Problem set: substitutions in an antibody Fv against a CdiI immunity protein domain-containing protein

The target is a CdiI immunity protein domain-containing protein from unclassified Achromobacter.

Target sequence: MDIDPDSELEQFLGAYFHEDYDLFGDTIEEIALCYKRVTSPDRIKQVCVEMDAFVAKYGAEAEVVFARHWGSFDPKLWGHSVASFFDELKRVLNR

Starting antibody, heavy chain (HC) and light chain (LC), each numbered sequentially from its first residue: VH: EVQLVESGGGLVQPGGSLRLSCAASEITFGIYFMRWVRQAPGKGLEWVSDILHERFKFYADSVKGRFSISRDNSKNTMYLQMSDLRAEDTAVYYCARDTEDGAFIIDVWGQGTTVTVSS VL: DIQMTQSPASLSASVGDRVTISCQASQDIDDYLNWYQHKPGRAPKLLIFDADTLHTGVPSRFSGSGSGTHFTLTISSLQPEDIATYYCLQLYSDPFTFGGGTKVEIK

Here is the predicted structure of the unmutated complex.
Amino acid sequence: MDIDPDSELEQFLGAYFHEDYDLFGDTIEEIALCYKRVTSPDRIKQVCVEMDAFVAKYGAEAEVVFARHWGSFDPKLWGHSVASFFDELKRVLNR
Amino acid sequence: EVQLVESGGGLVQPGGSLRLSCAASEITFGIYFMRWVRQAPGKGLEWVSDILHERFKFYADSVKGRFSISRDNSKNTMYLQMSDLRAEDTAVYYCARDTEDGAFIIDVWGQGTTVTVSS
Amino acid sequence: DIQMTQSPASLSASVGDRVTISCQASQDIDDYLNWYQHKPGRAPKLLIFDADTLHTGVPSRFSGSGSGTHFTLTISSLQPEDIATYYCLQLYSDPFTFGGGTKVEIK
């Protein structure tokens, strides 16, 4: 399944959660805060909506689809499923 | 102290092209946006474009498809490639940057470079 | 796009006067609003960010207030060096948009 290259989710994950993610921090929280600090409130709302839509759309296939599109970052190495990773991201972005 | 210096302004005919540069005394990759803001003669300030890095760029609708923002961190320089220039693009162009003190504080500005689009 | 309406477009006041400039947003922008001072031939200067926070080095006679859709910039005692055009800027939604500006002059 193709992810819209212009989506907020692609912009967020593609820019912050790729092989150079350690430029932004050592934890998911630190990396997400770097994005939050430079992102308008409307775009934060939109990326959270898109995370929910992704999990709802792909269900059991979410891990495979995530790996296809953002496979240079593996949430399992951080102790997360895709769903729990997105829950952590949303928690940081909304606080 | 971060300083921004714009260059590359000048007189150009409608339909022409021009590249603006913004040299920064230092750049921190991927942390803060660099931004272009313009002021047409007798008008207020207008946001033009932002760049964080090559995958994170934004444009005002009035310039989308005609202007291209880019950044060369090895030279501490941001660029604005302007194409298909129109009379309404005549303005002083400022570059600006967020500071590390917080998002959207946008307190570091250059002195501006003037672009005049005239036949 | 969020439209930012400033009023008045211009004003003239005496040294020492209290001056109030208002800015109205076309939708709720919480406190994502900055105020800038712009003098001819100079770079814009940040005065206030987050609607009410005074930027470092800005004189305390400047203050900001408001949230949601209505915001004000106040100069408690106008000084000769405050002659400038003042702009609000919303940073809630792309594209970020400025108000039309308020030109402040001394009588």

Every structure and every outcome below is computed, not measured: the binding calls are a model's predictions, read from how it judges the interface.

1. Q: How would HC F104Y change the interaction with the target? The baseline is the starting design, and F104 sits in CDR-H3.

A: It would weaken it, by prediction. In the baseline, HC F104 rests against target V38, T39 and S40. The mutant's modelled pose is too uncertain to show where Y104 goes, so the contacts cannot settle the cause. One possible reason is that tyrosine brings a polar hydroxyl to a spot where phenylalanine offered only a greasy ring. The baseline keeps F104.

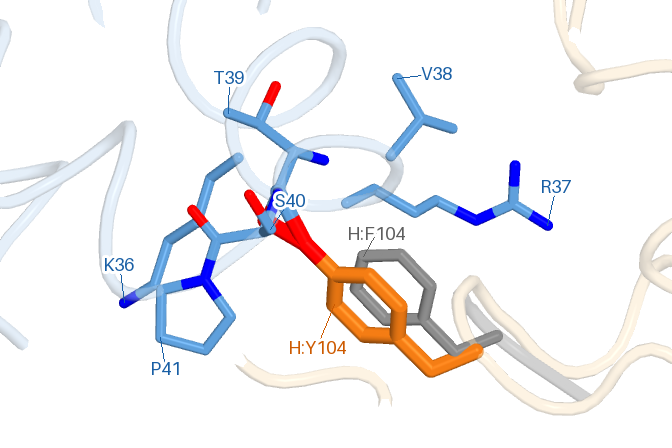
Close-up of HC F104Y, with the old side chain in gray, the new one in orange and target residues, including V38, T39 and S40, in blue. Throughout, dashed lines are the polar contacts of just the one model drawn; a bond that most other predictions lack is treated as absent in the text.

2. Q: Classify the effect of HC H53N, LC L91T and LC Y92W, made together, on binding to the target as increased, decreased, or unchanged. H53 is in CDR-H2; L91 and Y92 are in CDR-L3.

A: Increased, as predicted. HC H53 touches target A15, while N53 has no lasting contact. LC residue 91 only grazes target P41 either way. LC Y92 packs against target P41 and D42 and hydrogen-bonds to K45; W92 keeps the first two, gives up that bond and lies against K45 instead. The backbone pairing between LC residue 92 and target D42 survives. The pose also shifts, and HC R55 loses its hold on target G14, as HC F56 does on Y35. Tryptophan's larger aromatic surface may help, but the three substitutions are not separated. All three enter the baseline.

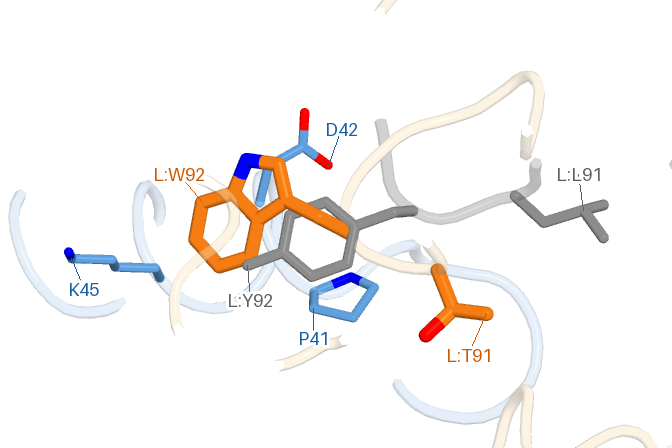
Close-up of LC Y92W and LC L91T, with target P41, D42 and K45 drawn.

3. Q: Does combining LC W92Y, S93M and D94L, all in CDR-L3, sacrifice binding strength?

A: Yes, predicted strength is sacrificed, and by a large margin. In the baseline, LC W92 covers target P41, D42 and K45, S93 hydrogen-bonds to target D42, and D94 comes only lightly near target S40. None of the three replacements has a reliable modelled position. Methionine cannot supply the hydrogen bond that S93 makes, which may be part of the loss, though the mutant does not show which substitution matters most. The baseline is unchanged.

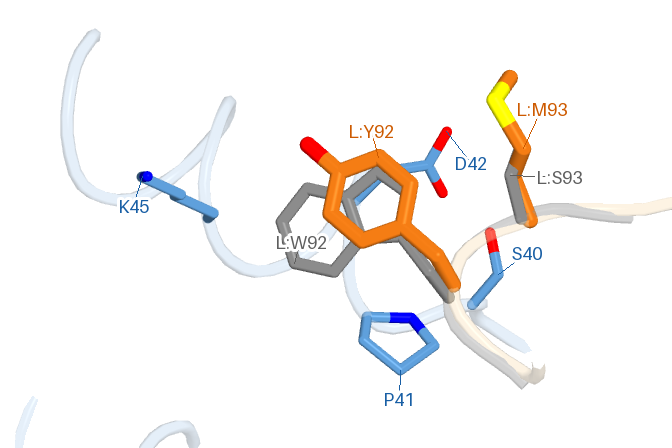
Close-up of LC W92Y and LC S93M, the variant laid onto the earlier design's pose, with target S40, P41, D42 and K45 drawn.

4. Q: Can you please tell me, is the LC D94Q variant better, worse, or the same as the baseline for binding the target? D94 is in CDR-L3.

A: Worse, and far worse, in the model's view. This is a surprise from the contacts alone, because LC D94 makes only a light touch on target S40 in the baseline, and the mutant gives no dependable pose to compare. Glutamine is similarly polar but lacks aspartate's negative charge, so the charge itself may be what counts. D94 stays in the baseline.

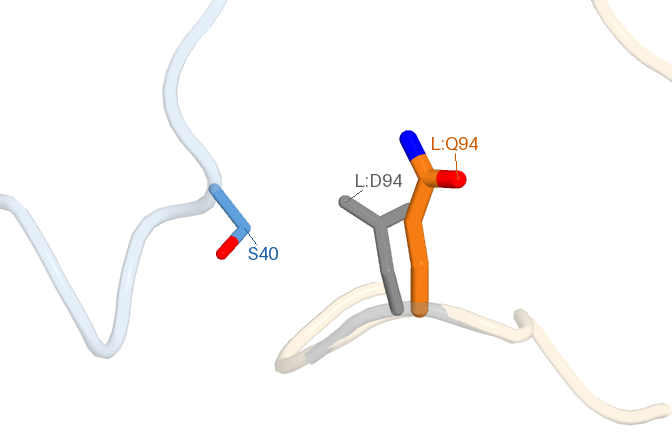
Close-up of LC D94Q, the variant laid onto the earlier design's pose, with target S40 drawn.

5. Q: What happens to affinity for the target when HC F33L is introduced into the binder? F33 is in CDR-H1.

A: Predicted affinity rises. Both HC F33 and L33 pack against target V38, so the direct contact is kept. The differences are around it: the backbone of HC I31 now hydrogen-bonds to target R37, HC F56 reaches target Y16, and HC F104 settles on target V38. Leucine is smaller than phenylalanine, which may let these neighbours sit more closely. L33 joins the baseline.

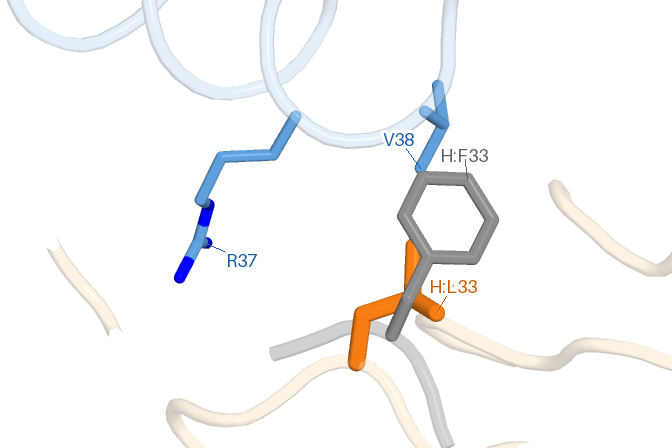
Close-up of HC F33L, the old binder laid onto the new pose, with target R37 and V38 drawn.

6. Q: How would LC Y32F, S93T and F96A together change the interaction with the target? Y32 is in CDR-L1, the other two in CDR-L3.

A: They would weaken it greatly, according to the prediction. LC F32 still packs on target P41, and T93 still hydrogen-bonds to target D42. LC F96, however, lies against target S40, and A96 has no steady contact. The pose moves too: HC I31 trades its backbone bond to target R37 for packing on F24, HC L52 leaves target V38 for Y16 and F24, and HC F56 leaves Y16. Losing the large ring at LC 96 is a plausible cause, but it was not tested alone. None of the three is kept.

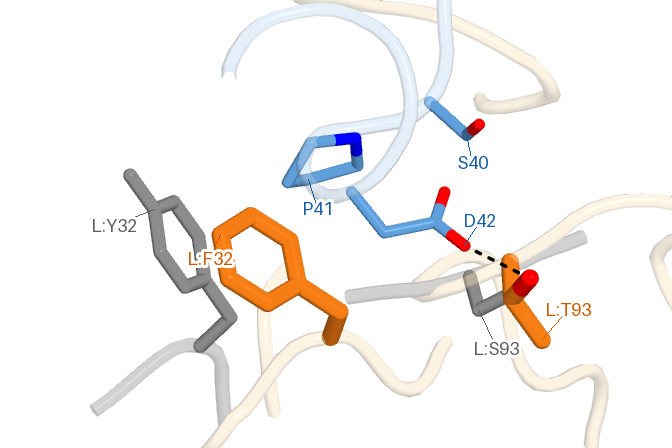
Close-up of LC S93T and LC Y32F, with target S40, P41 and D42 drawn.

7. Q: Classify the effect of LC T91I on binding to the target as increased, decreased, or unchanged. T91 is in CDR-L3.

A: Unchanged, or close to it, as predicted. LC T91 and I91 each make only a marginal contact with target P41. On the heavy chain, F104 moves from target V38 to R37, and L33 loses its packing on V38. With so little touching the target at LC 91, swapping a polar side chain for a greasy one probably has little to act on. The baseline retains T91.

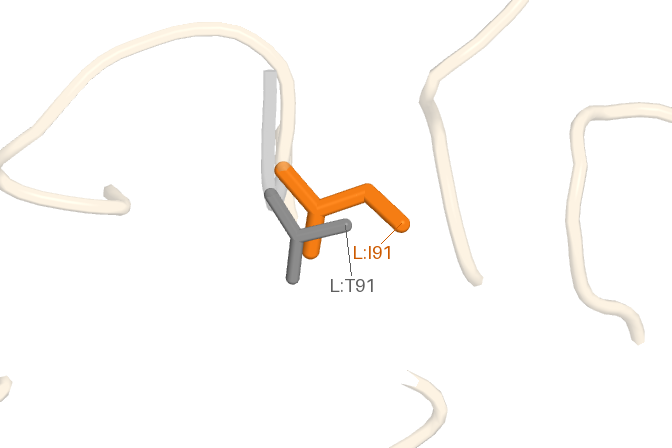
Close-up of LC T91I, where no target residue is close enough to be drawn.

8. Q: Does LC Y32P sacrifice binding strength? Y32 is in CDR-L1.

A: Yes, predicted strength is sacrificed. LC Y32 packs on target P41, and so does P32, so the list of contacts does not explain the drop. Proline has no aromatic ring and a smaller surface, so its contact with P41 may be a poorer one. Y32 remains in the baseline.

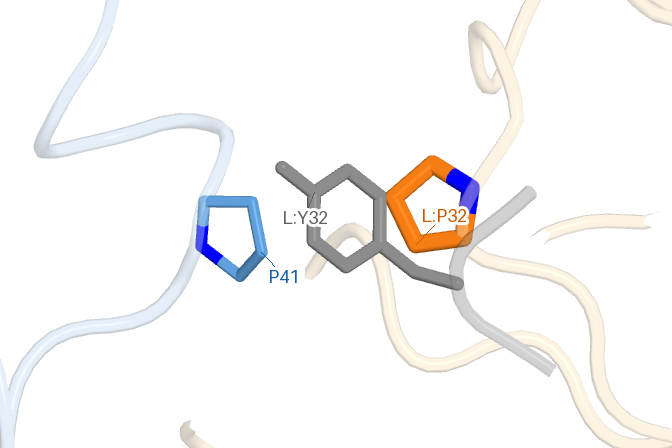
Close-up of LC Y32P, with target P41 drawn.

9. Q: Can you please tell me, is the HC F56M variant better, worse, or the same as the baseline for binding the target? F56 is in CDR-H2.

A: Worse, as modelled. HC F56 packs on target Y16 and F24; M56 packs on A15, Y16 and Y35, so it touches more residues yet scores no gain. The pose shifts around it. HC L52 swaps target V38 for Y16 and F24, HC I31 picks up L23, HC F58 loses V38, and LC W92 loses its packing on D42. Methionine is greasy but not aromatic, which may suit this tyrosine-lined patch less well. F56 stays.

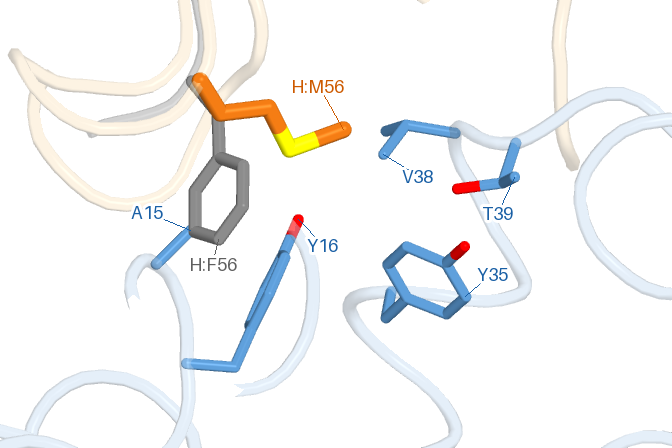
Close-up of HC F56M, the old binder laid onto the new pose, with target A15, Y16, Y35, V38 and T39 drawn.

10. Q: What happens to affinity for the target when HC F104L is introduced into the binder? This is the CDR-H3 position of the first mutant.

A: Predicted affinity rises. HC F104 spreads over target V38, T39, S40 and P41. L104 covers only V38 and T39, but its backbone now pairs with the backbone of target R37. As the pose shifts, HC L52 moves from target V38 to Y16 and F24, and the side chain of HC N53 hydrogen-bonds to the backbone of A15. In exchange, the HC I31 backbone bond to R37 and the HC F58 contact with V38 disappear. A smaller, fully greasy side chain may fit better here. L104 is carried forward.

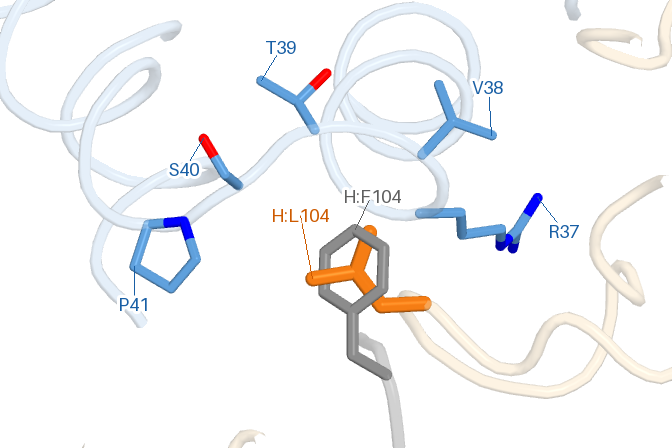
Close-up of HC F104L, with target R37, V38, T39, S40 and P41 drawn.

11. Q: How would HC D98N change the interaction with the target? D98 is in CDR-H3.

A: It would weaken it severely, by prediction. HC D98 packs against target V38; N98 only skims V38 and R37, and HC A103 loses its packing on R37. Asparagine is almost the same size as aspartate but uncharged, so losing a negative charge near the positive R37 may contribute. The baseline keeps D98.

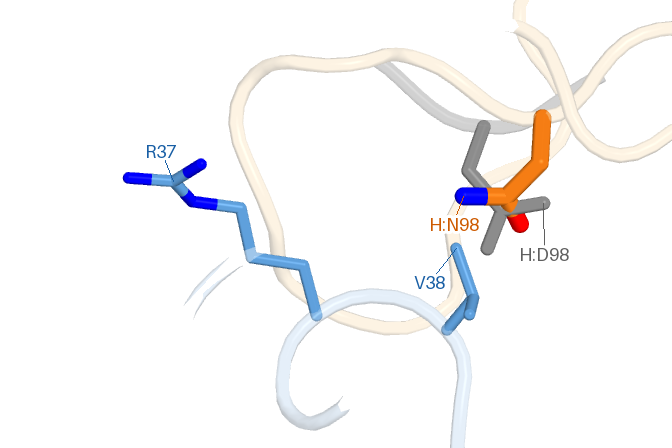
Close-up of HC D98N, with target R37 and V38 drawn.

12. Q: Classify the effect of HC G102Q, LC W92V and LC S93Y, made together, on binding to the target as increased, decreased, or unchanged. G102 is in CDR-H3, the other two in CDR-L3.

A: Decreased, and strongly so in the prediction. HC residue 102 hardly meets target R37 before or after. LC W92 packs on target P41; V92 does not, though its backbone still pairs with D42 and adds a bond to S40. LC S93 both hydrogen-bonds to and packs on target D42, while Y93 only packs. The loss of tryptophan's broad ring is a likely contributor, but the substitutions came as a set. All three are dropped.

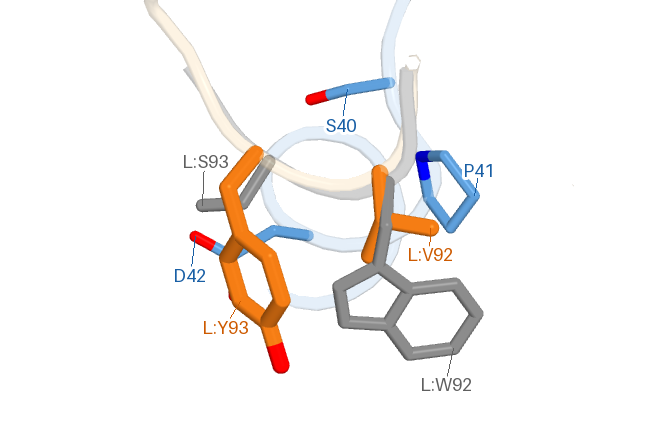
Close-up of LC W92V and LC S93Y, with target S40, P41 and D42 drawn.

13. Q: Does HC N53G sacrifice binding strength? N53 is in CDR-H2.

A: Yes, a great deal of predicted strength is sacrificed. The side chain of HC N53 hydrogen-bonds to the backbone of target A15 and packs on it; G53 holds nothing steadily. The pose shifts, with HC L52 leaving target Y16 and F24 for R37 and V38, HC F56 gaining V38 and HC L33 losing it. Glycine has no side chain with which to make the lost bond, a probable reason for the fall. N53 stays in the baseline.

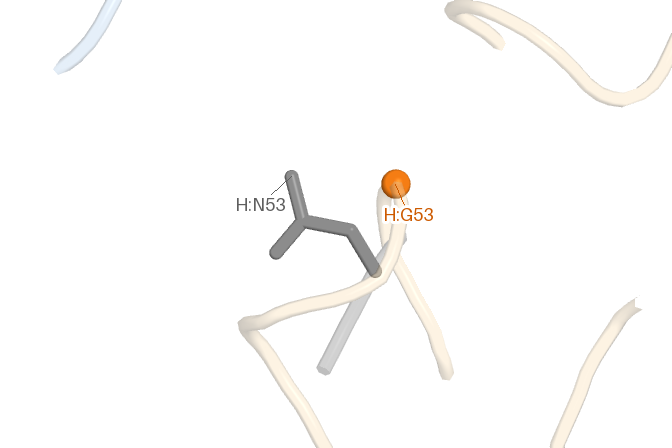
Close-up of HC N53G, the old binder laid onto the new pose, where no target residue is close enough to be drawn.

14. Q: Can you please tell me, is the variant with HC L33W, HC E100Q and LC S93T better, worse, or the same as the baseline for binding the target? These lie in CDR-H1, CDR-H3 and CDR-L3.

A: Far worse, as predicted. In the baseline, HC L33 packs on target V38, the backbone of HC E100 hydrogen-bonds to target R37, and LC S93 bonds to and packs on target D42. No trustworthy pose emerges for the replacements. Tryptophan is much bulkier than leucine and may not fit at HC 33, but the mutant cannot assign the blame. The baseline is unaltered.

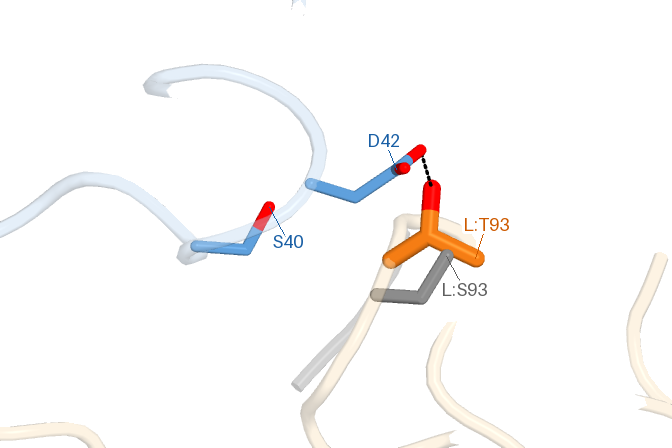
Close-up of LC S93T, with target S40 and D42 drawn.

15. Q: What happens to affinity for the target when HC N53T, HC D98E and LC D94F are introduced together? They lie in CDR-H2, CDR-H3 and CDR-L3.

A: Predicted affinity falls sharply. The baseline has HC N53 bonded to the backbone of target A15, HC D98 against V38, and LC D94 hydrogen-bonded to S40 and in a salt bridge with R43. The new side chains have no well-defined place in the model. Phenylalanine carries no charge, so it cannot keep the salt bridge with R43; that may be one cause among several. None of these substitutions is retained.

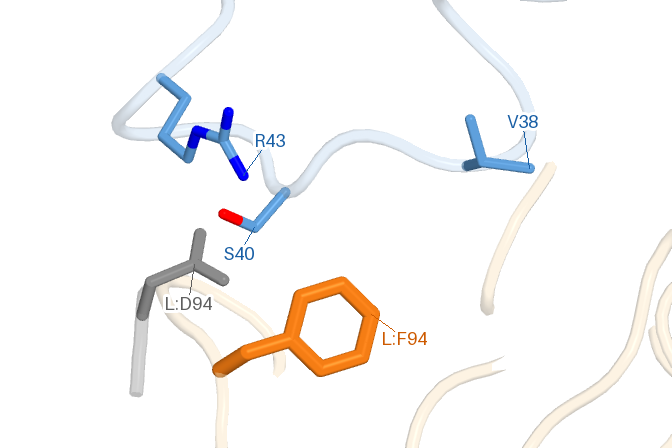
Close-up of LC D94F, with target V38, S40 and R43 drawn.

16. Q: How would HC F56W, T99S and D101E together change the interaction with the target? F56 is in CDR-H2, the others in CDR-H3.

A: They would strengthen it, the model predicts. HC F56 packs on target Q11, A15, Y16 and Y35. W56 keeps all four and adds V38 and R43. HC T99 has no steady contact and S99 just brushes target R37; HC residue 101 stays clear of the target in both forms. Tryptophan's larger aromatic surface is the most visible change and may account for the gain, although it was not tried alone. All three become part of the baseline.

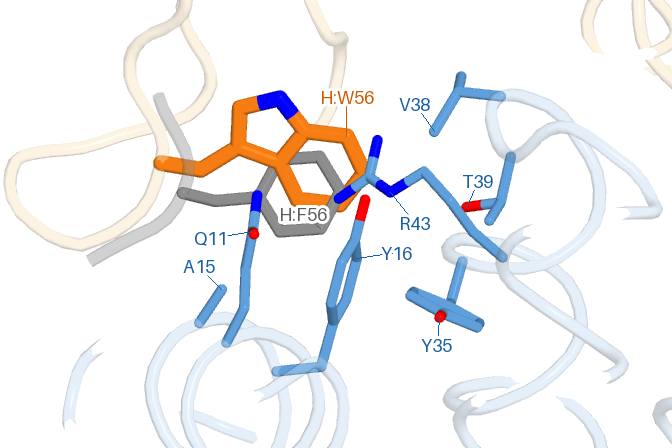
Close-up of HC F56W, with target Q11, A15, Y16, Y35, V38, T39 and R43 drawn.

17. Q: Classify the effect of HC L33F, W56Y and G102R, made together, on binding to the target as increased, decreased, or unchanged. They lie in CDR-H1, CDR-H2 and CDR-H3.

A: Decreased, by a wide predicted margin. HC F33 still packs on target V38. HC Y56 gives up V38 but gains hydrogen bonds to target T39 and R43. HC R102 touches target R37 as faintly as G102 does. Elsewhere, HC F58 gains Q11, and the side chain of HC R35 loses its bond to the backbone of V38. Placing a positive arginine near the target's own R37 may be unfavourable, but the three effects are not separated. The baseline stands.

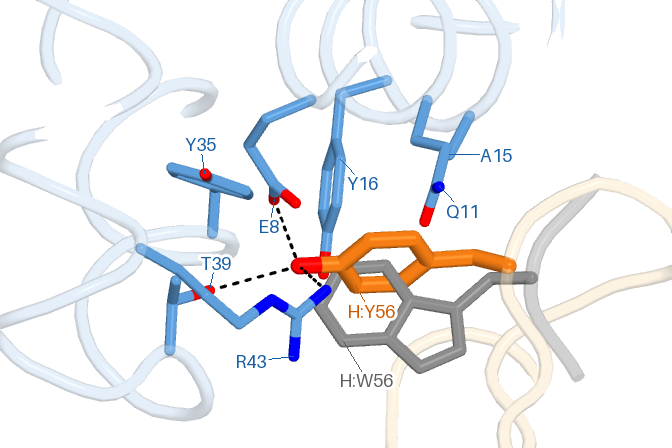
Close-up of HC W56Y, with target E8, Q11, A15, Y16, Y35, T39 and R43 drawn.

18. Q: Does HC A103E sacrifice binding strength? A103 is in CDR-H3.

A: No, predicted strength is preserved, with little change either way. HC A103 packs on target R37; E103 does so too, while also packing on K36 and forming a salt bridge with it. The extra attraction may be offset by the water that both charged groups must give up. The baseline keeps A103.

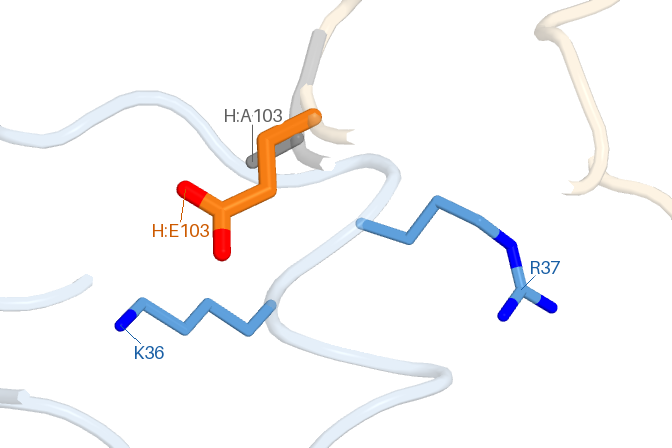
Close-up of HC A103E, with target K36 and R37 drawn.

The best design overall is therefore the product of mutant 16. It carries HC F33L, H53N, F56W, T99S, D101E and F104L, with LC L91T and Y92W, and is predicted to bind far better than the starting antibody.

Final antibody, both chains: VH: EVQLVESGGGLVQPGGSLRLSCAASEITFGIYLMRWVRQAPGKGLEWVSDILNERWKFYADSVKGRFSISRDNSKNTMYLQMSDLRAEDTAVYYCARDSEEGALIIDVWGQGTTVTVSS VL: DIQMTQSPASLSASVGDRVTISCQASQDIDDYLNWYQHKPGRAPKLLIFDADTLHTGVPSRFSGSGSGTHFTLTISSLQPEDIATYYCLQTWSDPFTFGGGTKVEIK

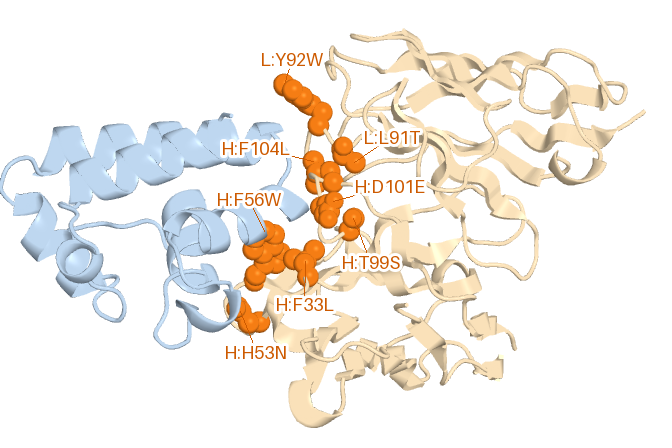
The whole final complex, target in pale blue and binder in pale orange, with the side chains that differ from the start shown as orange spheres.

What does this target want from a binder? The predictions favor greasy side chains of the right size against target V38. Leucine beats phenylalanine at HC 33 and again at HC 104, where tyrosine also does worse than phenylalanine. At HC 56, beside target Q11, A15, Y16 and Y35, they favor a broad aromatic: methionine alone is worse than phenylalanine, and tryptophan arrives in a group that improves.

Polar and charged positions look less forgiving. HC 53 wants asparagine, whose side chain holds the backbone of target A15; glycine is far worse. Aspartate is favored at HC 98, near V38 and R37, and at LC 94, which in the final model meets S40 and R43. The neutral look-alikes, asparagine at HC 98 and glutamine at LC 94, each cause a large predicted loss on their own.

On the light chain, tyrosine at LC 32 suits target P41 better than proline does. Tryptophan at LC 92, serine at LC 93 and phenylalanine at LC 96 are all present in the best design, but their replacements were tested only in groups, so their separate worth is uncertain. LC 91 and HC 103 appear tolerant, each accepting a quite different side chain with little change. The predictions advise against removing the negative charges at HC 98 and LC 94, emptying HC 53, or adding bulk at HC 33 and a hydroxyl-bearing ring at HC 104.